Student: What is the target, and where does the antibody sit on it?

Tutor: It is ThiS, a sulfur carrier in thiamine biosynthesis, from Burkholderiales. The antibody Fv is modelled against a largely nonpolar patch of strand and loops, plus the C-terminal tail. Every structure and effect on binding here is a computer prediction, not a measurement.

Student: The target sequence is: MRVIVNQIAKEVSDGSTIDDVLLLIDAKPPFAVAINYEFVPKTRHAEEVLREGDEMEVISPVTGG

The starting Fv, numbered sequentially along each chain, is: VH: QVQLVQSGAEVKKPGSSVKVSCKASGGTIRNLIISWVRQAPGQGLEWMGWILLKLEMENYAQKFQGRVIITADESSNTAYMELNSLKSEDTAVYYCAKHNYELSSRGIKLDISGMAIWGQGTMVTVSS VL: DIVLTQTPLSLPVSLGDQASISCRSSQSVVDSNGDDLFHWYLQKPGQSPKLLIYKASNRYSGVPDRFSGSGSGTDFTLKISRVEAEDLGVYFCSQLDSYGSITFGAGTKLELK

Backbone model:
């Protein structure tokens, strides 16, 4: 299935969670996650299953120029 | 305007812990980025970490990782810094400070700027 | 792990002098708008530090226009066009790294000759 991570399309396995995608992109703490413009608490990252076309934003301090 | 008022001076023995409070007024602690910075007598500034409660984000200096815990409590509008396993080298003035920052609602970007508002400082003395 | 190197560590002046303080960073770090994540603070004797200049060149609210910040990338300068007694104290540069950690320079003490 296709999801949008920080405005870039990614192909992921059906049933992938937020944690699975964070691992795929090698996300480094500290970060926060929003799905379709709604903040998702860290306690839900392991269980939140993504769906086709979901927009995932990984919020980090300082992204570089 | 936001103001930060810290708890009073503390005298501690080596091996104990200290928890310094930083009460905010003129703003809601949930929406503030609060850093903790210390200064040993006659020395420079040393950043310890920051917290932003609304995004569940915190960051710690590597030197303090595992010894410092930074928290915030919405109900009391107060941030806390707890430093464990105190040593005489931890004798310092401890400051809390509020960063300015920008958070975009689309393309979600967190741009942290300088520490604009500082607490008055808390002297922590560690002596045997 | 950014290293900030301030020079000089001590700067003796007479009132009315121009003063210049340098800070060199081991890394260039910018925000999402391309602004340098580099700041200057002043700590007067017995006081908390105060923000003076943010994002390399912007004077914080209430800071007199005799203070100016310049530079970009890894080389930054703070200038005071005419030093006044209230300007005496220790100046610290600071930078945010790409992981949101903060480093301070060692400080420059501005003091009377």
């Amino acid at each position: 299935m296709r999801v949008i991570v920080n405005q870039i399309a990614k192909e992921v396995s059906d049933g992938s969670t937020i944690d699975d995608v964070l691992l795929l992109i090698d996300a480094k703490p500290p970060f926060a996650v929003a799905i379709n413009y709604e903040f998702v608490p860290k306690t839900r990252h392991a269980e939140e299953v993504l769906r086709e076309g979901d927009e995932m934003e990984v919020i980090s301090p300082v992204t570089g120029g | 305007q936001v103001q930060l008022v810290q708890s009073g001076a503390e005298v501690k023995k080596p091996g104990s812990s200290v928890k310094v409070s930083c009460k905010a007024s003129g703003g809601t602690i949930r929406n503030l980025i609060i850093s903790w910075v210390r200064q040993a007598p006659g020395q420079g500034l040393e950043w310890m970490g920051w917290i932003l409660l609304k995004l569940e984000m915190e960051n710690y200096a590597q030197k303090f990782q595992g010894r410092v815990i930074i928290t915030a409590d919405e109900s009391s509008n107060t941030a806390y810094m707890e430093l464990n396993s105190l040593k005489s080298e931890d004798t310092a003035v401890y400051y809390c400070a509020k960063h300015n920052y920008e958070l975009s609602s689309r393309g979600i970007k967190l741009d942290i700027s300088g520490m604009a508002i500082w607490g008055q400082g808390t002297m922590v003395t560690v002596s045997s | 792990d950014i290293v900030l190197t301030q020079t000089p560590l001590s700067l003796p002046v007479s009132l009315g002098d121009q003063a210049s303080i340098s800070c060199r960073s081991s890394q260039s770090v910018v925000d999402s708008n391309g602004d340098d994540l580099f700041h200057w603070y002043l700590q007067k004797p017995g006081q908390s530090p105060k923000l003076l200049i943010y994002k390399a060149s912007n004077r914080y609210s209430g800071v007199p226009d005799r203070f100016s910040g310049s530079g970009s990338g890894t080389d930054f300068t703070l200038k005071i066009s005419r030093v006044e007694a209230e300007d005496l104290g220790v100046y610290f540069c600071s930078q945010l790294d790409s992981y949101g950690s903060i480093t301070f320079g060692a400080g420059t003490k501005l003091e009377l000759k």

What holds them together?

Tutor: In CDR-H2, VH W50, L55, E56, M57 and N59 cover the target's P30, F31, A32, F39, P41 and P61. VH I108 meets target E57, while VL L37 and L96 touch the tail's V62.

Student: Does the first step, VH E58->G with VL V30->S and L96->Y, weaken the interaction?

Tutor: Yes, it is predicted to weaken. VL S30 gives up valine's contact with target G64, the bulkier VL Y96 shifts from V62 to P61, and VH N59 leaves P30. Lost nonpolar packing may be responsible. The start remains the best design so far.

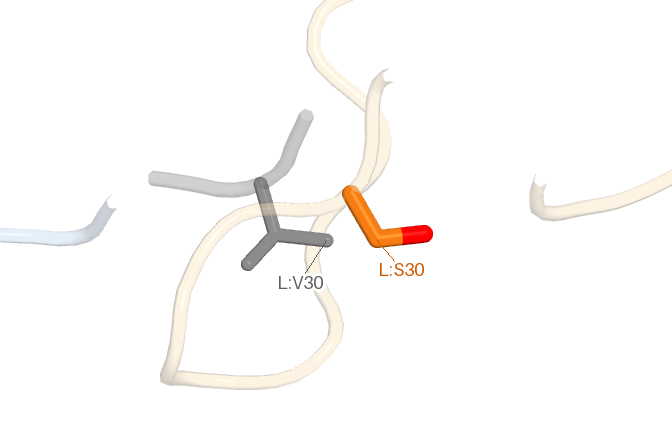
VL V30->S, with the old binder laid onto the new pose and no target residue near enough to draw; close-ups show old side chains gray, new ones orange and target residues blue. Each close-up shows one of several predicted models, with close polar atoms joined by dashes; the text follows the consensus of the predictions, so the two can differ.

Student: What is the effect of VH E58->D with VL D97->E?

Tutor: Neutral, by prediction. Both changes keep their charge at the edge of the interface, where the old residues only graze target P30 and V62. New contacts elsewhere with S60 and G64 bring no clear benefit, so neither change is kept.

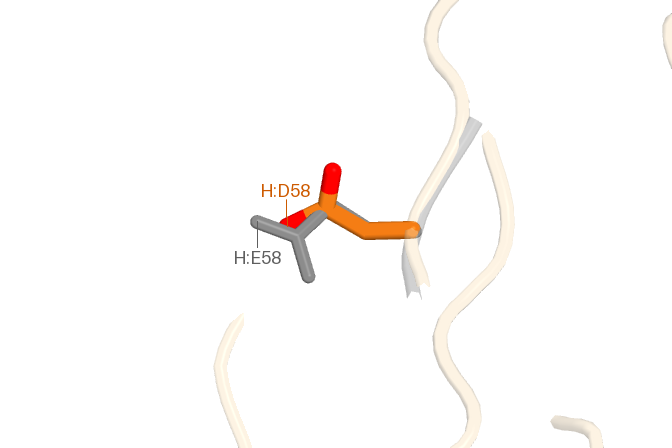
VH E58->D, with no target residue near enough to draw.

Student: Should I expect VH N59->D and L110->E with VL S32->M to boost binding?

Tutor: No, expect a steep decline, with no reliable pose. VH N59 originally rests on target P30, and VH L110 skims I59 through V62. Acids may suit those mostly nonpolar surroundings poorly, but new contacts cannot be read. The start stands.

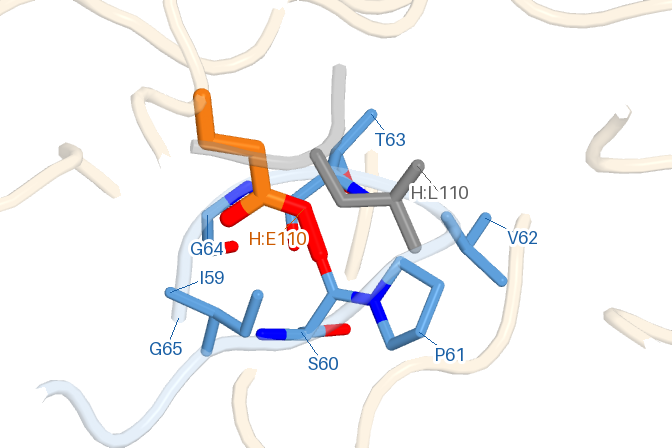
VH L110->E with target I59 through G65.

Student: Is the variant with VH E56->W, N59->W and L110->H a weaker or stronger partner?

Tutor: Much weaker, the prediction suggests, and again the pose is uncertain. VH E56 normally lies against target F39 and P41 and hydrogen-bonds to the K42 backbone. Tryptophan cannot accept that bond, and three new rings may be hard to accommodate. We drop them.

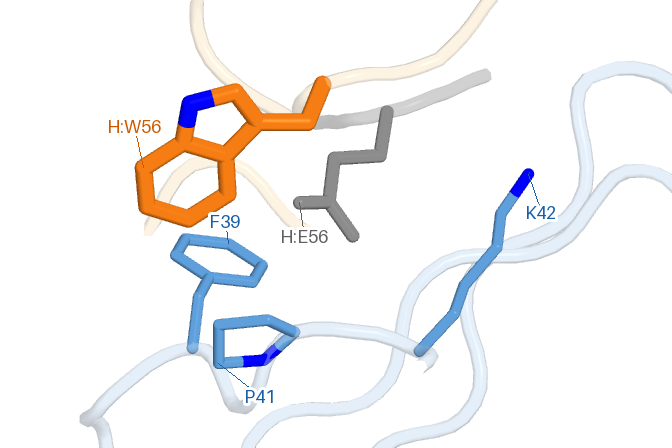
VH E56->W with target F39, P41 and K42.

Student: Do VH L55->I and M57->R cost us anything?

Tutor: Yes, much of the predicted binding, and no dependable pose emerges. In the starting design, VH L55 covers target A32 and F39, while VH M57 nestles among P30, F31, A32 and P61. Burying arginine's charge there is a plausible culprit. Neither change stays.

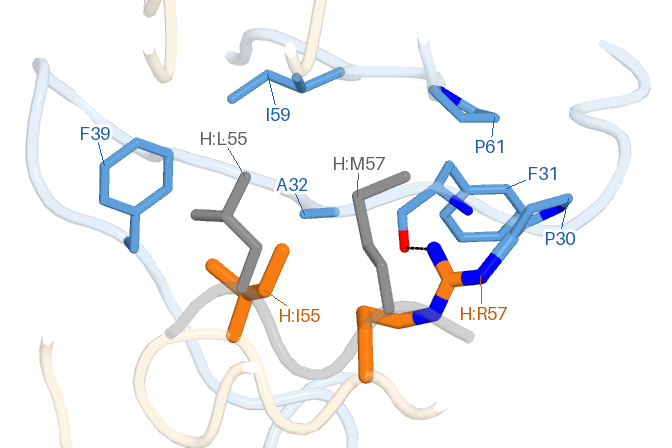
VH M57->R and L55->I with target P30, F31, A32, F39, I59 and P61.

Student: Imagine changing only VH E56->F, VH R106->L and VL G100->F. How would affinity compare?

Tutor: Predicted affinity is lower. VH F56 still meets target F39 and P41 but loses the K42 hydrogen bond, and VH 106 drifts from Y37 toward E57. VL F100 adds packing on P30, P61 and V62, evidently without compensating. We keep the start.

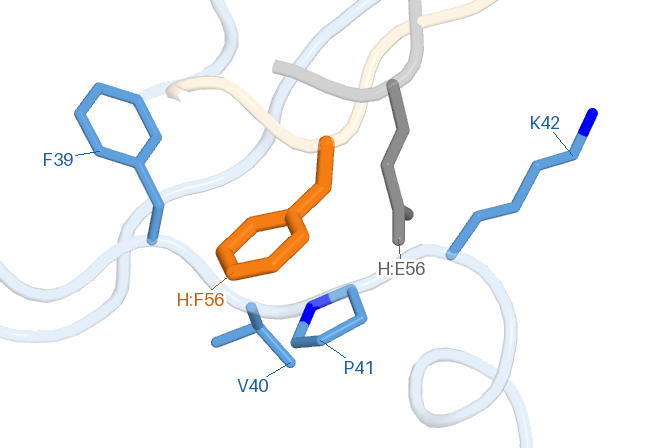
VH E56->F with target F39, V40, P41 and K42.

Student: Does VH K54->L with VL F38->L and S98->Y weaken the interaction?

Tutor: No, the modelled interaction tightens greatly. Where serine only brushes the tail, VL Y98 lies against target V62, G64 and G65; glycines leave room for a flat ring. VH L110 and D111 also gain hydrogen bonds to T63. Neither new leucine makes a firm target contact, though either may help indirectly. All three changes enter the best design so far.

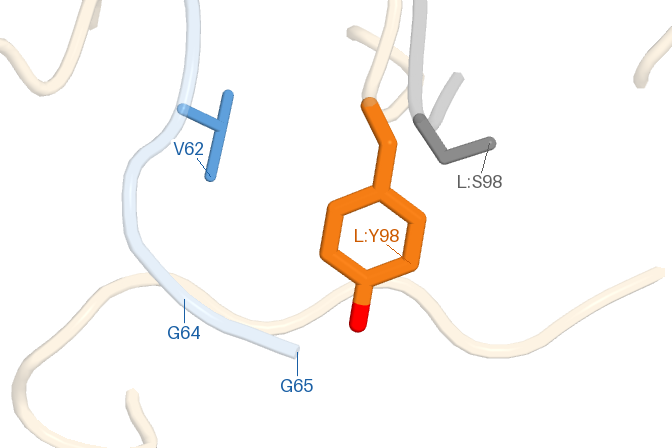
VL S98->Y with target V62, G64 and G65.

Student: What is the effect of VL L37->V with Y98->H?

Tutor: Strongly negative, as computed. The shorter VL V37 no longer reaches target V62, and VL H98 trades tyrosine's packing for a backbone bond to G64. VH L110's backbone pairs with S60 and V62 instead of T63, suggesting that the tail slips. Both changes are discarded.

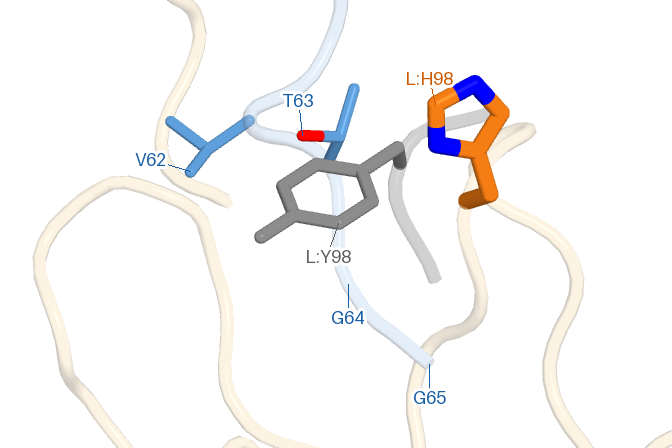
VL Y98->H with target V62, T63, G64 and G65.

Student: Should I expect a boost from VH L54->V with R106->H?

Tutor: No, expect a large decline. VH 54 still just grazes target F39, and VH 106 moves its faint contact from Y37 to Q7. Those small shifts explain little, but VH L110 and D111 also lose their bonds to T63, which may matter more. We keep neither change.

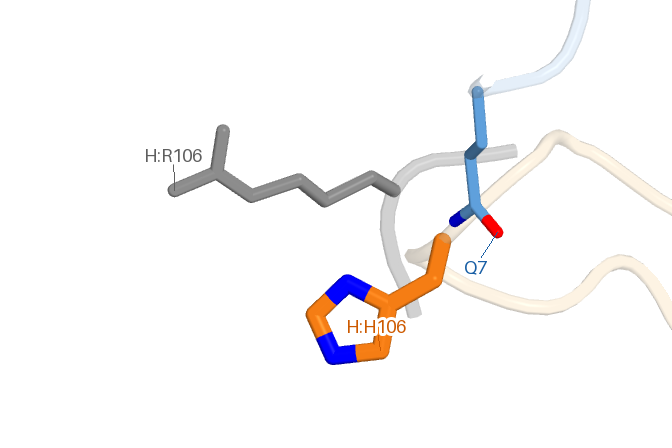
VH R106->H with target Q7, the old binder laid onto the new pose.

Student: Do VH E58->F and VL L37->I make a weaker or stronger partner?

Tutor: Weaker, it appears from the model. VH 58 remains marginal at target P30, and VL I37 touches V62 as leucine does. The contacts don't explain this loss, and the pair is set aside.

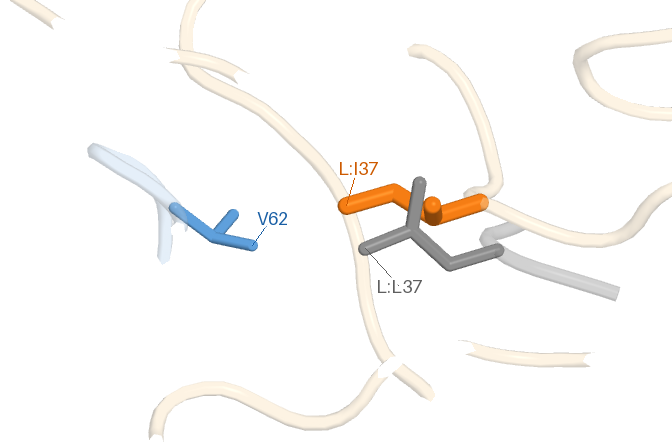
VL L37->I with target V62.

Student: Is there a cost to VH R106->Y with L110->M?

Tutor: Yes, some predicted binding is lost. VH Y106 finds no stable partner, and VH M110 only skims the tail, without leucine's backbone bonds to target T63. Methionine's flexibility may position that backbone less well, although VH D111 gains a bond to T63. The best design so far is unchanged.

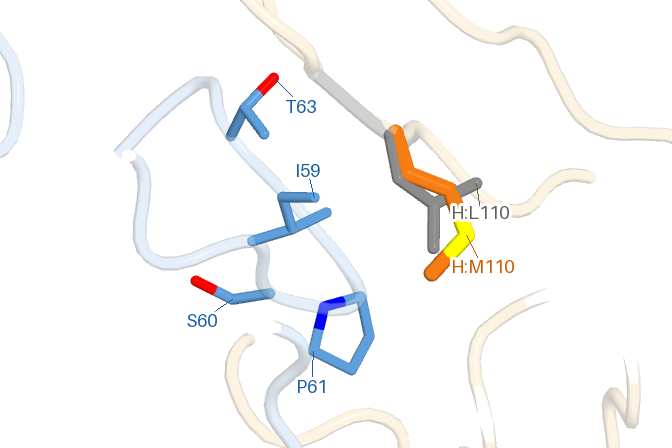
VH L110->M with target I59, S60, P61 and T63.

Student: How would affinity compare with just VH I108->H and VL Y98->L?

Tutor: It is predicted to be far lower. VH 108 leaves target Y37 for N6 and a backbone bond to S60. VL L98 hardly reaches G64, and VH L110 again swaps T63 for S60 and V62. Both replacements of tyrosine accompany this shift, hinting that it holds the tail in place. We retain neither change.

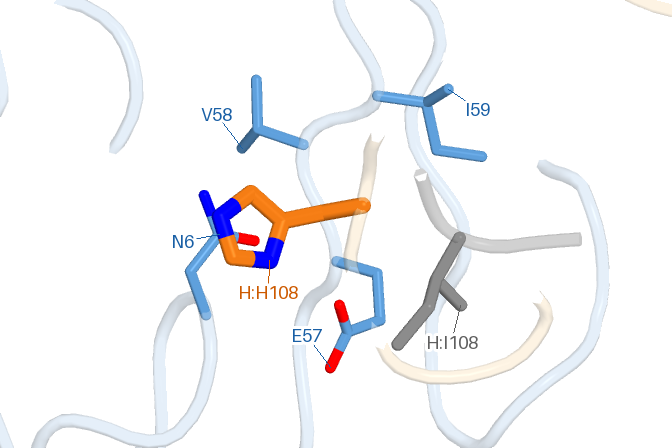
VH I108->H with target N6, E57, V58 and I59, the old binder laid onto the new pose.

Student: Do VH G107->L and G114->A weaken the interaction?

Tutor: No, it tightens in the prediction. Glycine has no steady contact, whereas VH L107 settles on target A34 and F39, probably burying nonpolar surface. VH R106 also gains a hydrogen bond to Y37. VH A114 stays off the target but might stiffen CDR-H3. Both changes carry forward.

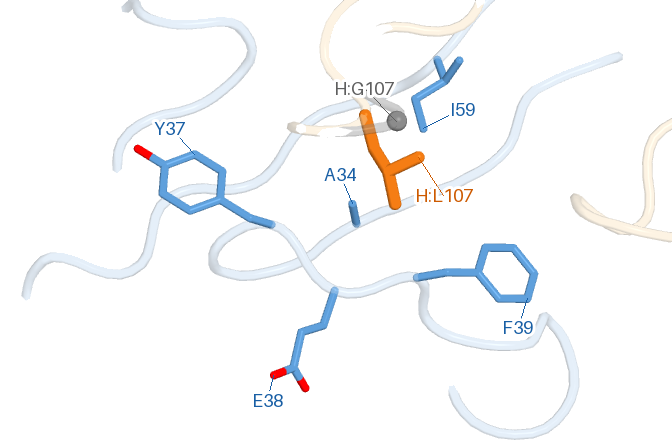
VH G107->L with target A34, Y37, E38, F39 and I59.

Student: What about VH L55->I and R106->Q with VL L37->A?

Tutor: Negative, and the predicted drop is large. VH I55 keeps target A32 and F39, but VH Q106 abandons Y37 for Q7, and the small VL A37 loses V62. VH L107 also comes off A34 and F39. Several anchors seem to loosen together, so we discard the set.

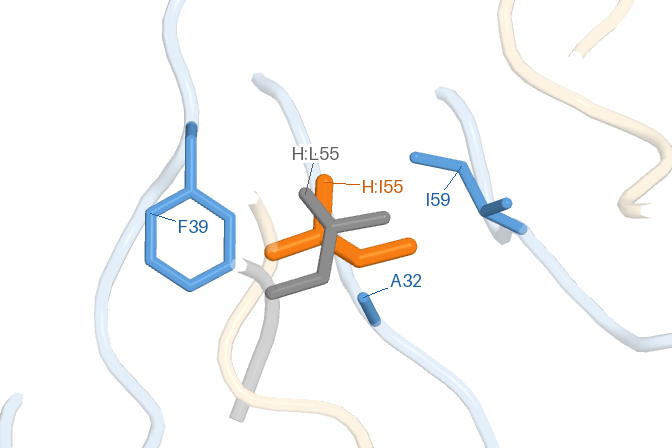
VH L55->I with target A32, F39 and I59.

Student: Should I expect VH K109->S with VL L96->I to boost binding?

Tutor: Yes, a boost is predicted. VH S109 keeps lysine's contact with target T63, while VL I96 presses on V62, which leucine only grazes in the best design so far. VL S32 exchanges its T63 contacts for a bond to G64, VH D111 also bonds to G64, and VL D31 to G65. The tail's end seems better secured, and both changes stay.

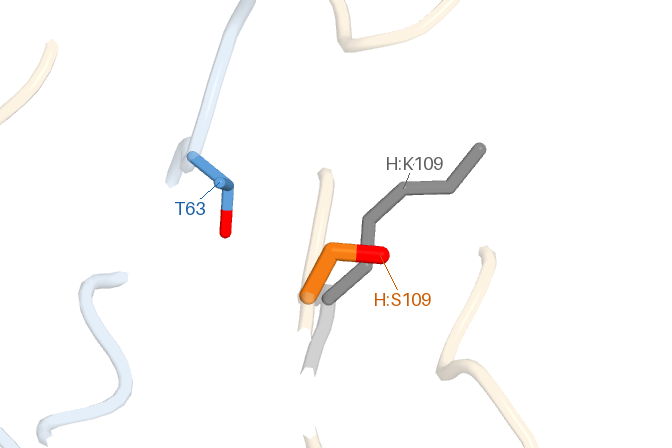
VH K109->S with target T63.

Student: Which design is best overall?

Tutor: That one, with a confident pose and far better predicted binding than the start. It carries VH K54->L, G107->L, K109->S and G114->A, plus VL F38->L, L96->I and S98->Y.

Its sequence is: VH: QVQLVQSGAEVKKPGSSVKVSCKASGGTIRNLIISWVRQAPGQGLEWMGWILLLLEMENYAQKFQGRVIITADESSNTAYMELNSLKSEDTAVYYCAKHNYELSSRLISLDISAMAIWGQGTMVTVSS VL: DIVLTQTPLSLPVSLGDQASISCRSSQSVVDSNGDDLLHWYLQKPGQSPKLLIYKASNRYSGVPDRFSGSGSGTDFTLKISRVEAEDLGVYFCSQIDYYGSITFGAGTKLELK

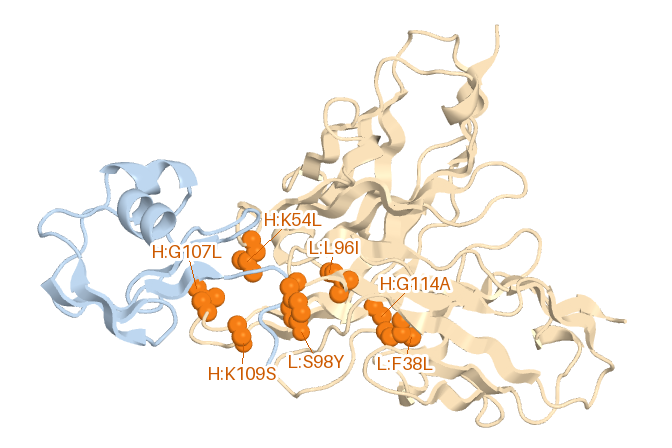
The whole final complex, with the target pale blue, the binder pale orange and side chains that differ from the start as orange spheres.

Student: So what does this target want from a binder?

Tutor: No change appears alone, so individual roles are inferences. The predictions favor nonpolar side chains at VH W50, L55, M57 and L107, covering the target's P30 to A34 stretch, F39 and P61. Beside them, VH E56 accepts a hydrogen bond from the K42 backbone, and VH R106 lies against Y37.

At the tail, they favor enclosing target V62 with aliphatic VL L37 and I96 and aromatic VL Y98. The backbone of VH L110 and I112, along with VH D111 and VL D31 and S32, supplies hydrogen bonds to P61 and T63 through G65.

They disfavor sets of changes that add charge at VH 57, 59 or 110, put rings at VH 56, shorten VL 37, or replace VH R106 or VL Y98. Extra contacts are no assurance of better predicted binding when the tail loses its bonds at T63.